# Side-chain substitutions in a minibinder against a YCII-related protein

The surface covered by the binder is a largely helical face of a YCII-related domain-containing protein from Methanomicrobiales, where hydrophobic side chains lie among charged ones. The binder has 84 residues and meets this face mainly through its second and third helices. All structures and binding effects here are model predictions, and experiments might show otherwise.

Target sequence: MNPVMRCMSQRLDFISLLRLKRPDFLTTMTPEEEVTMGEHIEYVRNLSALGNIAMSGAAVDGSVGIVIYRVDSADEARRLFYNDPAVIAGIGYPELHQFRIGHLTAS

Starting binder: MRVRINELTPEDFADPELAYRVQSALYRAASRRLRRAERRGDRRRERRVREVLRALSRLIIALEYGVRFAREAIRFLIRYFNSQ

Initially, the binder's second helix lies against target Glu42 and Arg45, while its third runs from target Pro31 and Glu34 toward Ile41, Met37 and Leu26. Each step makes substitutions in the template, meaning the best binder so far, and is compared with it.

## Step 1: tyrosine 20 to arginine

Versus the template, tyrosine 20 to arginine is predicted to bind better, and it is carried forward. Tyr20, on the second helix, packs against target Arg45, whereas Arg20 only grazes it. Binder Ile60 now packs against that arginine, so the benefit may be indirect.

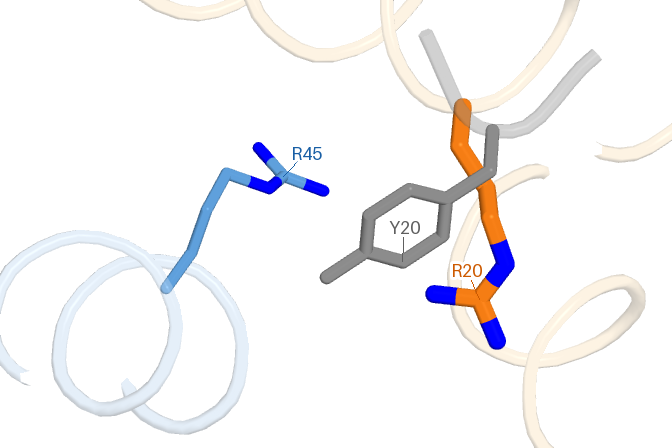
Tyrosine 20 to arginine beside target Arg45, with the old side chain gray, the new one orange and target residues blue. Throughout, dashed lines are the polar contacts of just the one model drawn; the text goes by what most predictions agree on, which may be fewer bonds.

## Step 2: tyrosine 65 to leucine

With tyrosine 65 to leucine installed, the binder is expected to prove inferior. Tyr65, late in the third helix, spans target Leu26, Met37 and Ala58, but leucine keeps only Leu26. It is hydrophobic, yet apparently too short to cover the patch.

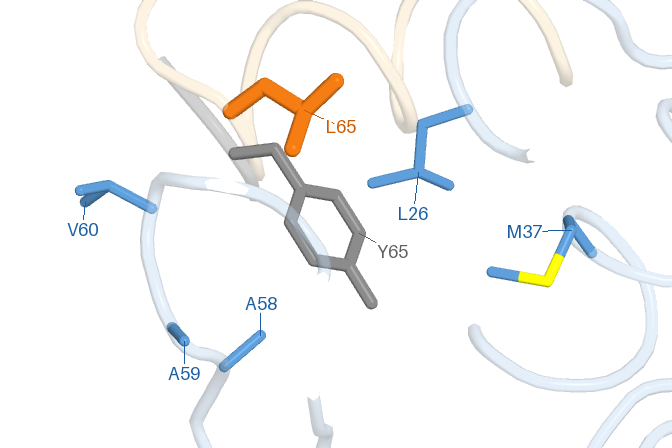
Tyrosine 65 to leucine, with target Leu26, Met37, Ala58, Ala59 and Val60.

## Step 3: arginine 45 to alanine

The predicted interaction suffers on changing the binder's own arginine 45 to alanine. Neither side chain makes a lasting target contact from this third-helix position, so the contacts leave the loss unexplained.

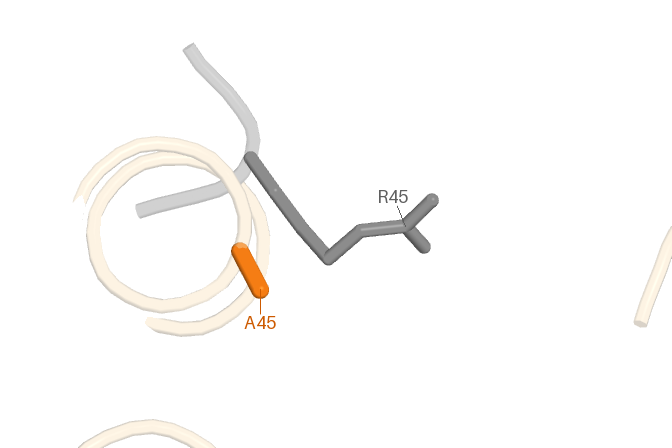
Binder arginine 45 to alanine, with no target residue near enough to draw.

## Step 4: arginine 28 to alanine, isoleucine 60 to leucine, isoleucine 61 to glutamine

In simulations, this variant is predicted to bind far less favorably than the template and finds no reliable placement. In the template, Arg28 brushes target Glu42, Ile60 rests on target Ile41 and Arg45, and Ile61 on target Met29, Glu34 and Met37. Polar glutamine may suit the methionines poorly, but the three effects cannot be separated.

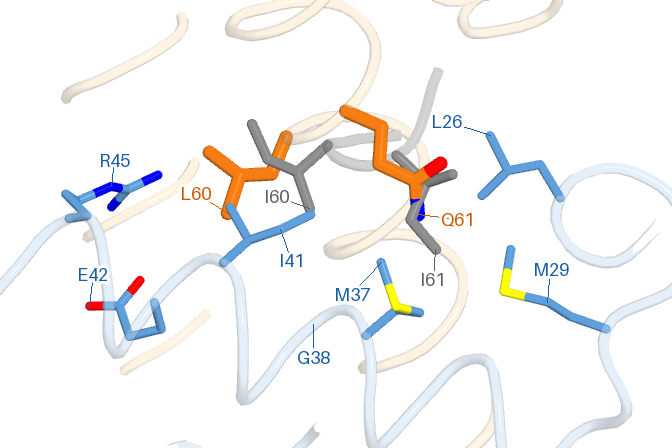
Isoleucine 61 to glutamine and isoleucine 60 to leucine, with target residues including Met29, Met37 and Ile41.

## Step 5: arginine 28 to glutamate, isoleucine 60 to leucine, tyrosine 65 to serine

Swap in these three residues and the predicted binder ends up much weaker, with an uncertain orientation. Glutamate could repel target Glu42, and serine removes the ring covering target Leu26, Met37 and Ala58. Either might contribute, as might Leu60.

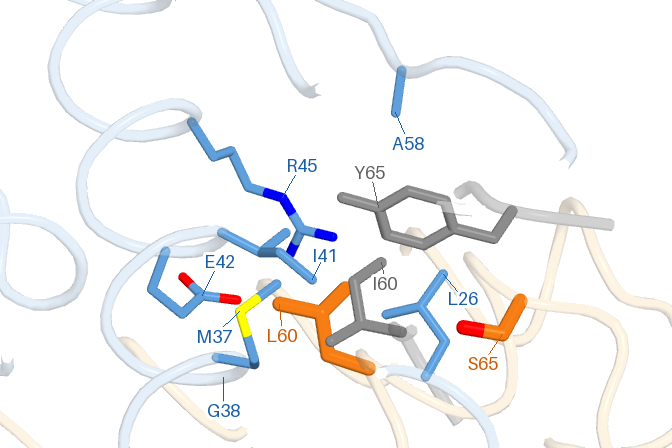
Isoleucine 60 to leucine and tyrosine 65 to serine, with target residues including Leu26, Met37 and Ile41.

## Step 6: tyrosine 65 to alanine

Versus the template, tyrosine 65 to alanine is predicted to bind far worse, and no dependable arrangement emerges. A methyl group cannot replace the ring's packing on target Leu26, Met37 and Ala58. The loss exceeds that with leucine, suggesting that Tyr65 anchors the complex.

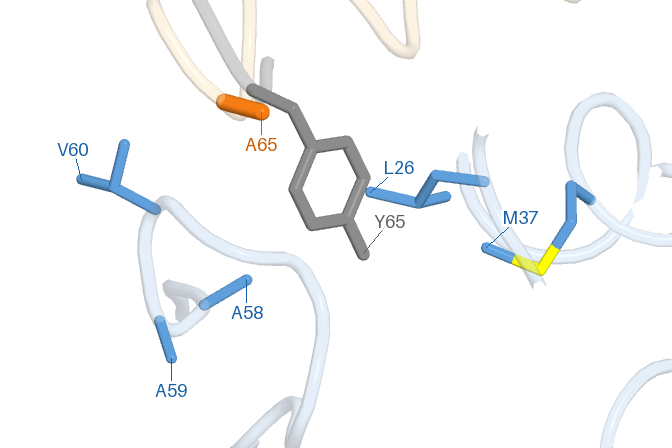
Tyrosine 65 to alanine, with target Leu26, Met37, Ala58, Ala59 and Val60.

## Step 7: arginine 54 to phenylalanine, serine 57 to alanine, tyrosine 65 to phenylalanine

With these substitutions installed, the modelled binder proves far inferior and cannot be placed reliably. Arg54 normally packs on target Pro31 and forms a salt bridge with target Glu34, which phenylalanine cannot do. Ser57 only skims the target, and Phe65 keeps the ring without its hydroxyl. No single cause is isolated.

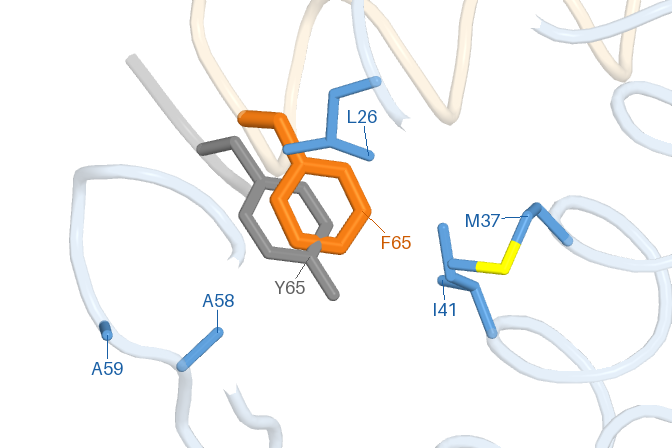
Tyrosine 65 to phenylalanine, with target Leu26, Met37, Ile41, Ala58 and Ala59.

## Step 8: tyrosine 27 to leucine

The computed interaction suffers with tyrosine 27 to leucine. From the second helix, Tyr27 lies across target Gly38 and Glu42, while leucine touches only Glu42. Binder Ile60 picks up Gly38, but a flat ring probably better suits the surface that glycine leaves open.

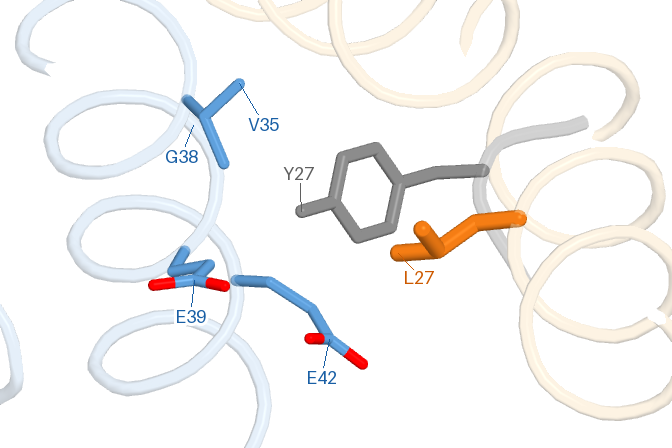
Tyrosine 27 to leucine, with target Val35, Gly38, Glu39 and Glu42.

## Step 9: glutamine 23 to glutamate, arginine 54 to leucine, isoleucine 60 to alanine

In simulations, this variant is predicted to bind more favorably, and it becomes the template. Glu23 turns a hydrogen bond with target Arg45 into a salt bridge, despite approaching the like-charged target Glu42. Leu54 trades a salt bridge for packing on target Pro31, Glu34 and Val35. Ala60 keeps target Ile41 but releases Arg45, and binder Ser24 gains a hydrogen bond to Glu42. Charge pairing and a closer hydrophobic fit may both help, but the credit belongs to the set.

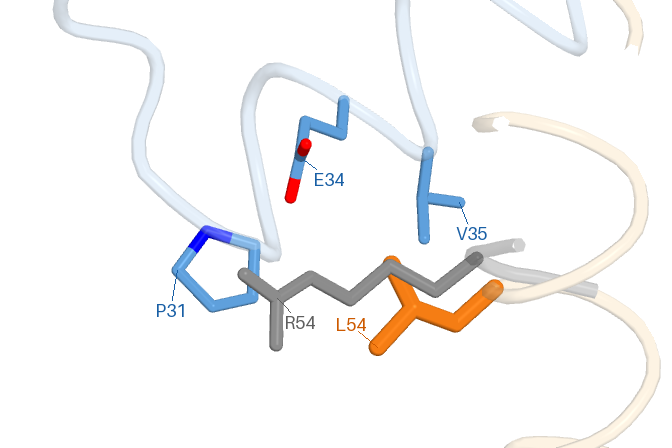
Arginine 54 to leucine, with target Pro31, Glu34 and Val35.

## Step 10: arginine 58 to glutamate, glutamate 64 to tyrosine, tyrosine 65 to tryptophan

Swap in this trio and the binder is predicted to be much weaker, with no trustworthy docked position. Glu58 puts a like charge where arginine pairs with target Glu34. Larger rings replace Glu64, which rests on target Ile41, and Tyr65. Repulsion and crowding are both plausible.

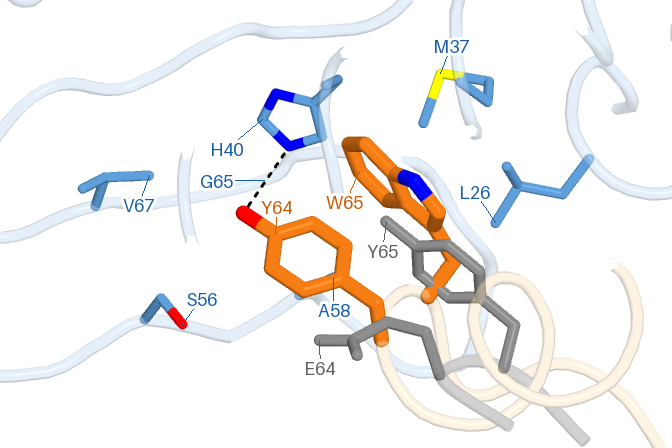
Tyrosine 65 to tryptophan and glutamate 64 to tyrosine, with target residues including Leu26, Met37 and His40.

## Step 11: leucine 54 to phenylalanine

Versus the template, leucine 54 to phenylalanine is expected to bind far worse, leaving the complex ill defined. The site on target Pro31, Glu34 and Val35 accommodates leucine or flexible arginine, but apparently not this rigid ring. Phe54 may therefore also have contributed in step 7.

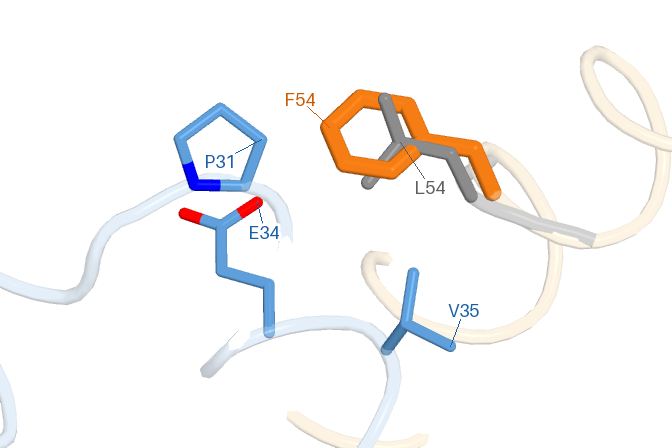
Leucine 54 to phenylalanine, with target Pro31, Glu34 and Val35.

## Step 12: arginine 20 to methionine

With arginine 20 to methionine installed, the predicted binder proves roughly equivalent, and Arg20 stays. In the current template Arg20 packs against target Arg45, and methionine does likewise, suggesting that positive charge is unnecessary here.

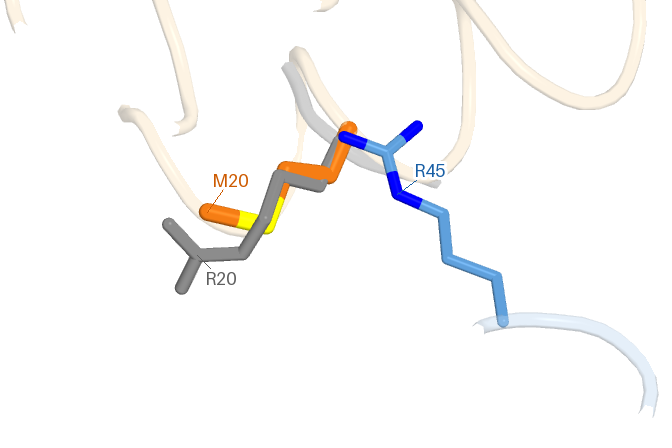
Arginine 20 to methionine, beside target Arg45.

## Step 13: serine 24 to arginine

The modelled interaction is essentially unaffected by serine 24 to arginine, so serine remains. Hydrogen bonds to target Glu42 and Arg45 give way to one with target Asn46, and binder Arg20 loses its packing. The new bond may offset these losses.

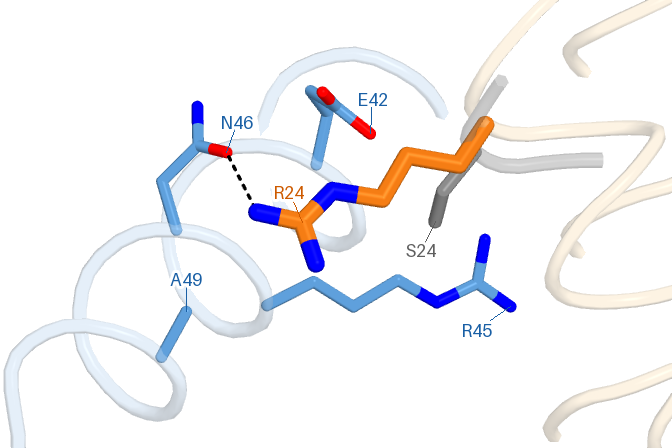
Serine 24 to arginine, with target Glu42, Arg45, Asn46 and Ala49.

## Step 14: alanine 60 to phenylalanine

In simulations, alanine 60 to phenylalanine is computed to bind far less favorably than the template. Alanine touches only target Ile41, while the ring also reaches target Gly38, Glu42 and Arg45. More contact need not mean a better fit: the ring probably crowds the target helix.

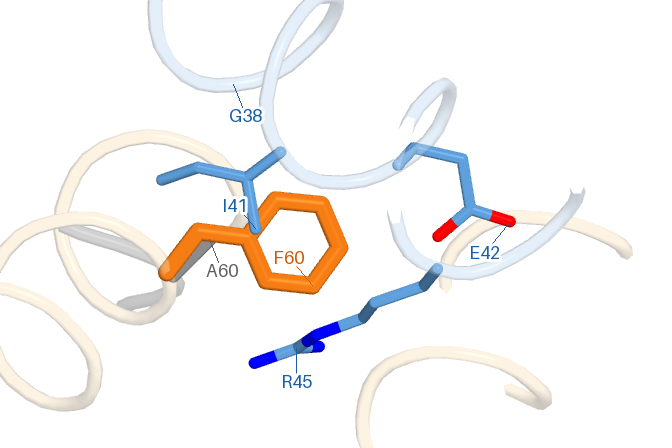
Alanine 60 to phenylalanine, with target Gly38, Ile41, Glu42 and Arg45.

## Step 15: serine 24 to asparagine, arginine 28 to glutamine, arginine 58 to histidine

Swap in these residues and the computed binder ends up much weaker, its placement unresolved. The set replaces a hydrogen-bonding serine and removes positive charges beside target Glu42 and Glu34. Shorter, mostly neutral histidine is unlikely to preserve the Arg58 salt bridge, although its share of the loss is unknown.

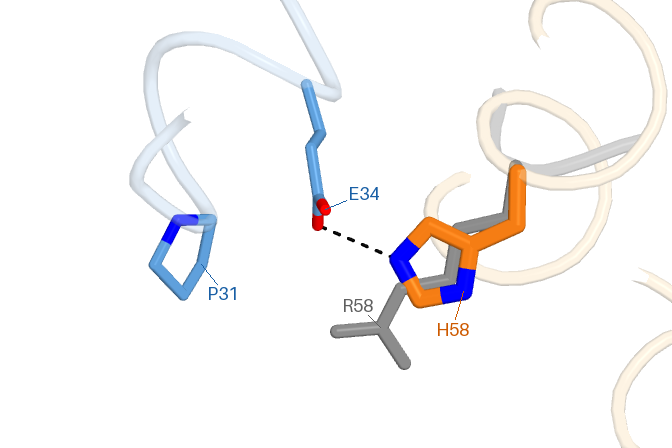
Arginine 58 to histidine, with target Pro31 and Glu34.

## Step 16: arginine 79 to glutamine

Versus the template, arginine 79 to glutamine is predicted to bind about equally well and is not retained. Neither residue, on the fourth helix, engages the target steadily, which fits the neutral result.

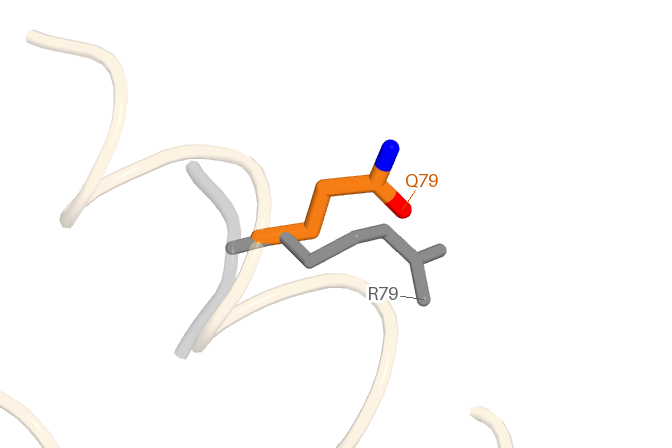
Arginine 79 to glutamine, with no target residue near enough to draw.

## Step 17: isoleucine 61 to arginine

With isoleucine 61 to arginine installed, the binder is expected to prove far inferior. Arginine keeps target Met29, reaches Ile41 and forms a salt bridge with Glu34, but loses Met37. Binder Tyr65 also loses target Leu26 and Met37. The ion pair seemingly cannot repay the disrupted hydrophobic cluster.

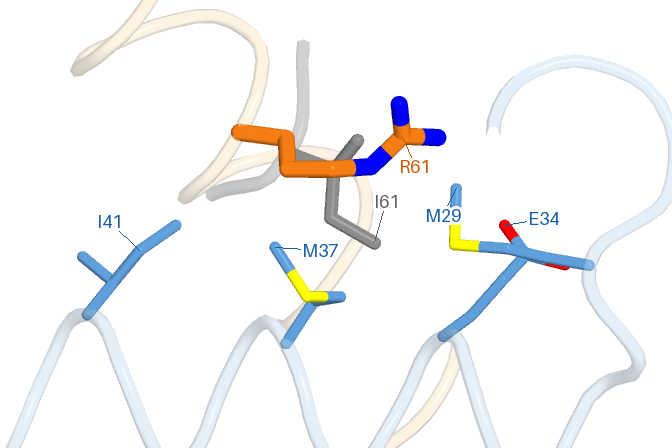
Isoleucine 61 to arginine, with target Met29, Glu34, Met37 and Ile41.

## Step 18: valine 67 to arginine

The predicted interaction benefits from valine 67 to arginine, which enters the template. Val67, in the loop after the third helix, by now has no stable target contact, whereas arginine packs on target Leu26, probably helped by its length. Binder Tyr65 gains target Val60 and binder Tyr27 regains target Gly38, although Ser24 loses its hydrogen bond to target Arg45.

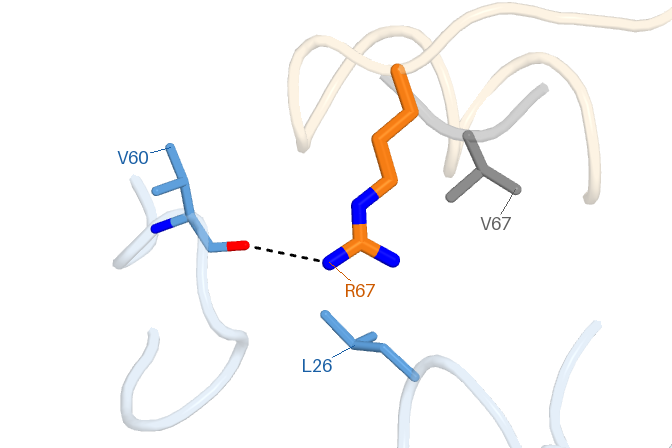
Valine 67 to arginine, with target Leu26 and Val60.

## Step 19: arginine 20 to histidine, tyrosine 27 to histidine, arginine 67 to glutamate

In simulations, this variant is predicted to bind far less favorably than the template. His20 gains a hydrogen bond and packing with target Arg45, but His27 loses target Gly38 and Glu39, keeping only Glu42. Glu67 leaves target Leu26, and binder Tyr65 loses target Val60. Together, the losses apparently outweigh the gain.

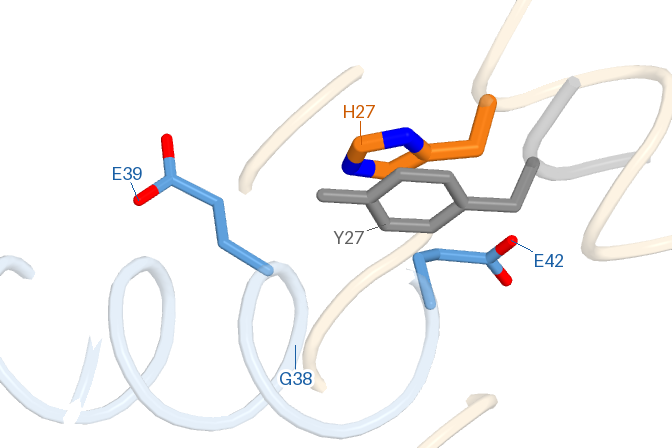
Tyrosine 27 to histidine, with target Gly38, Glu39 and Glu42.

## What the target wants from a binder

The best design comes from step 18 and carries Arg20, Glu23, Leu54, Ala60 and Arg67. It is predicted to bind far better than the starting binder, with a confidently modelled interface.

Final binder: MRVRINELTPEDFADPELARRVESALYRAASRRLRRAERRGDRRRERRVREVLLALSRLAIALEYGRRFAREAIRFLIRYFNSQ

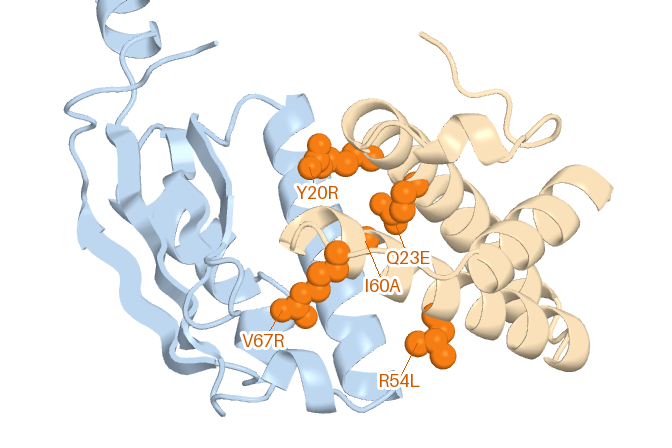
The final complex, with the target pale blue, the binder pale orange and side chains differing from the start as orange spheres.

The predictions favor a hydrophobic center, with binder Ile61 on target Met29 and Met37, and Tyr65 across target Leu26, Met37, Ala58 and Val60. Beside these, they favor long Arg67 reaching target Leu26, Tyr27 lying over target Gly38, aliphatic Leu54 on target Pro31 and Val35, and small Ala60 joining Glu64 against target Ile41.

Around this center, the favored design pairs opposite charges: binder Arg58 with target Glu34, Arg28 with target Glu42, and Glu23 with target Arg45. These positions were changed only in combinations, so their individual worth is uncertain. Binder positions 20, 24 and 79 tolerate some variation.

The predictions disfavor smaller residues at binder positions 27 and 65, phenylalanine at 54 or 60, arginine at 61, and alanine in place of the binder's Arg45, even though that residue has no steady contact with the target.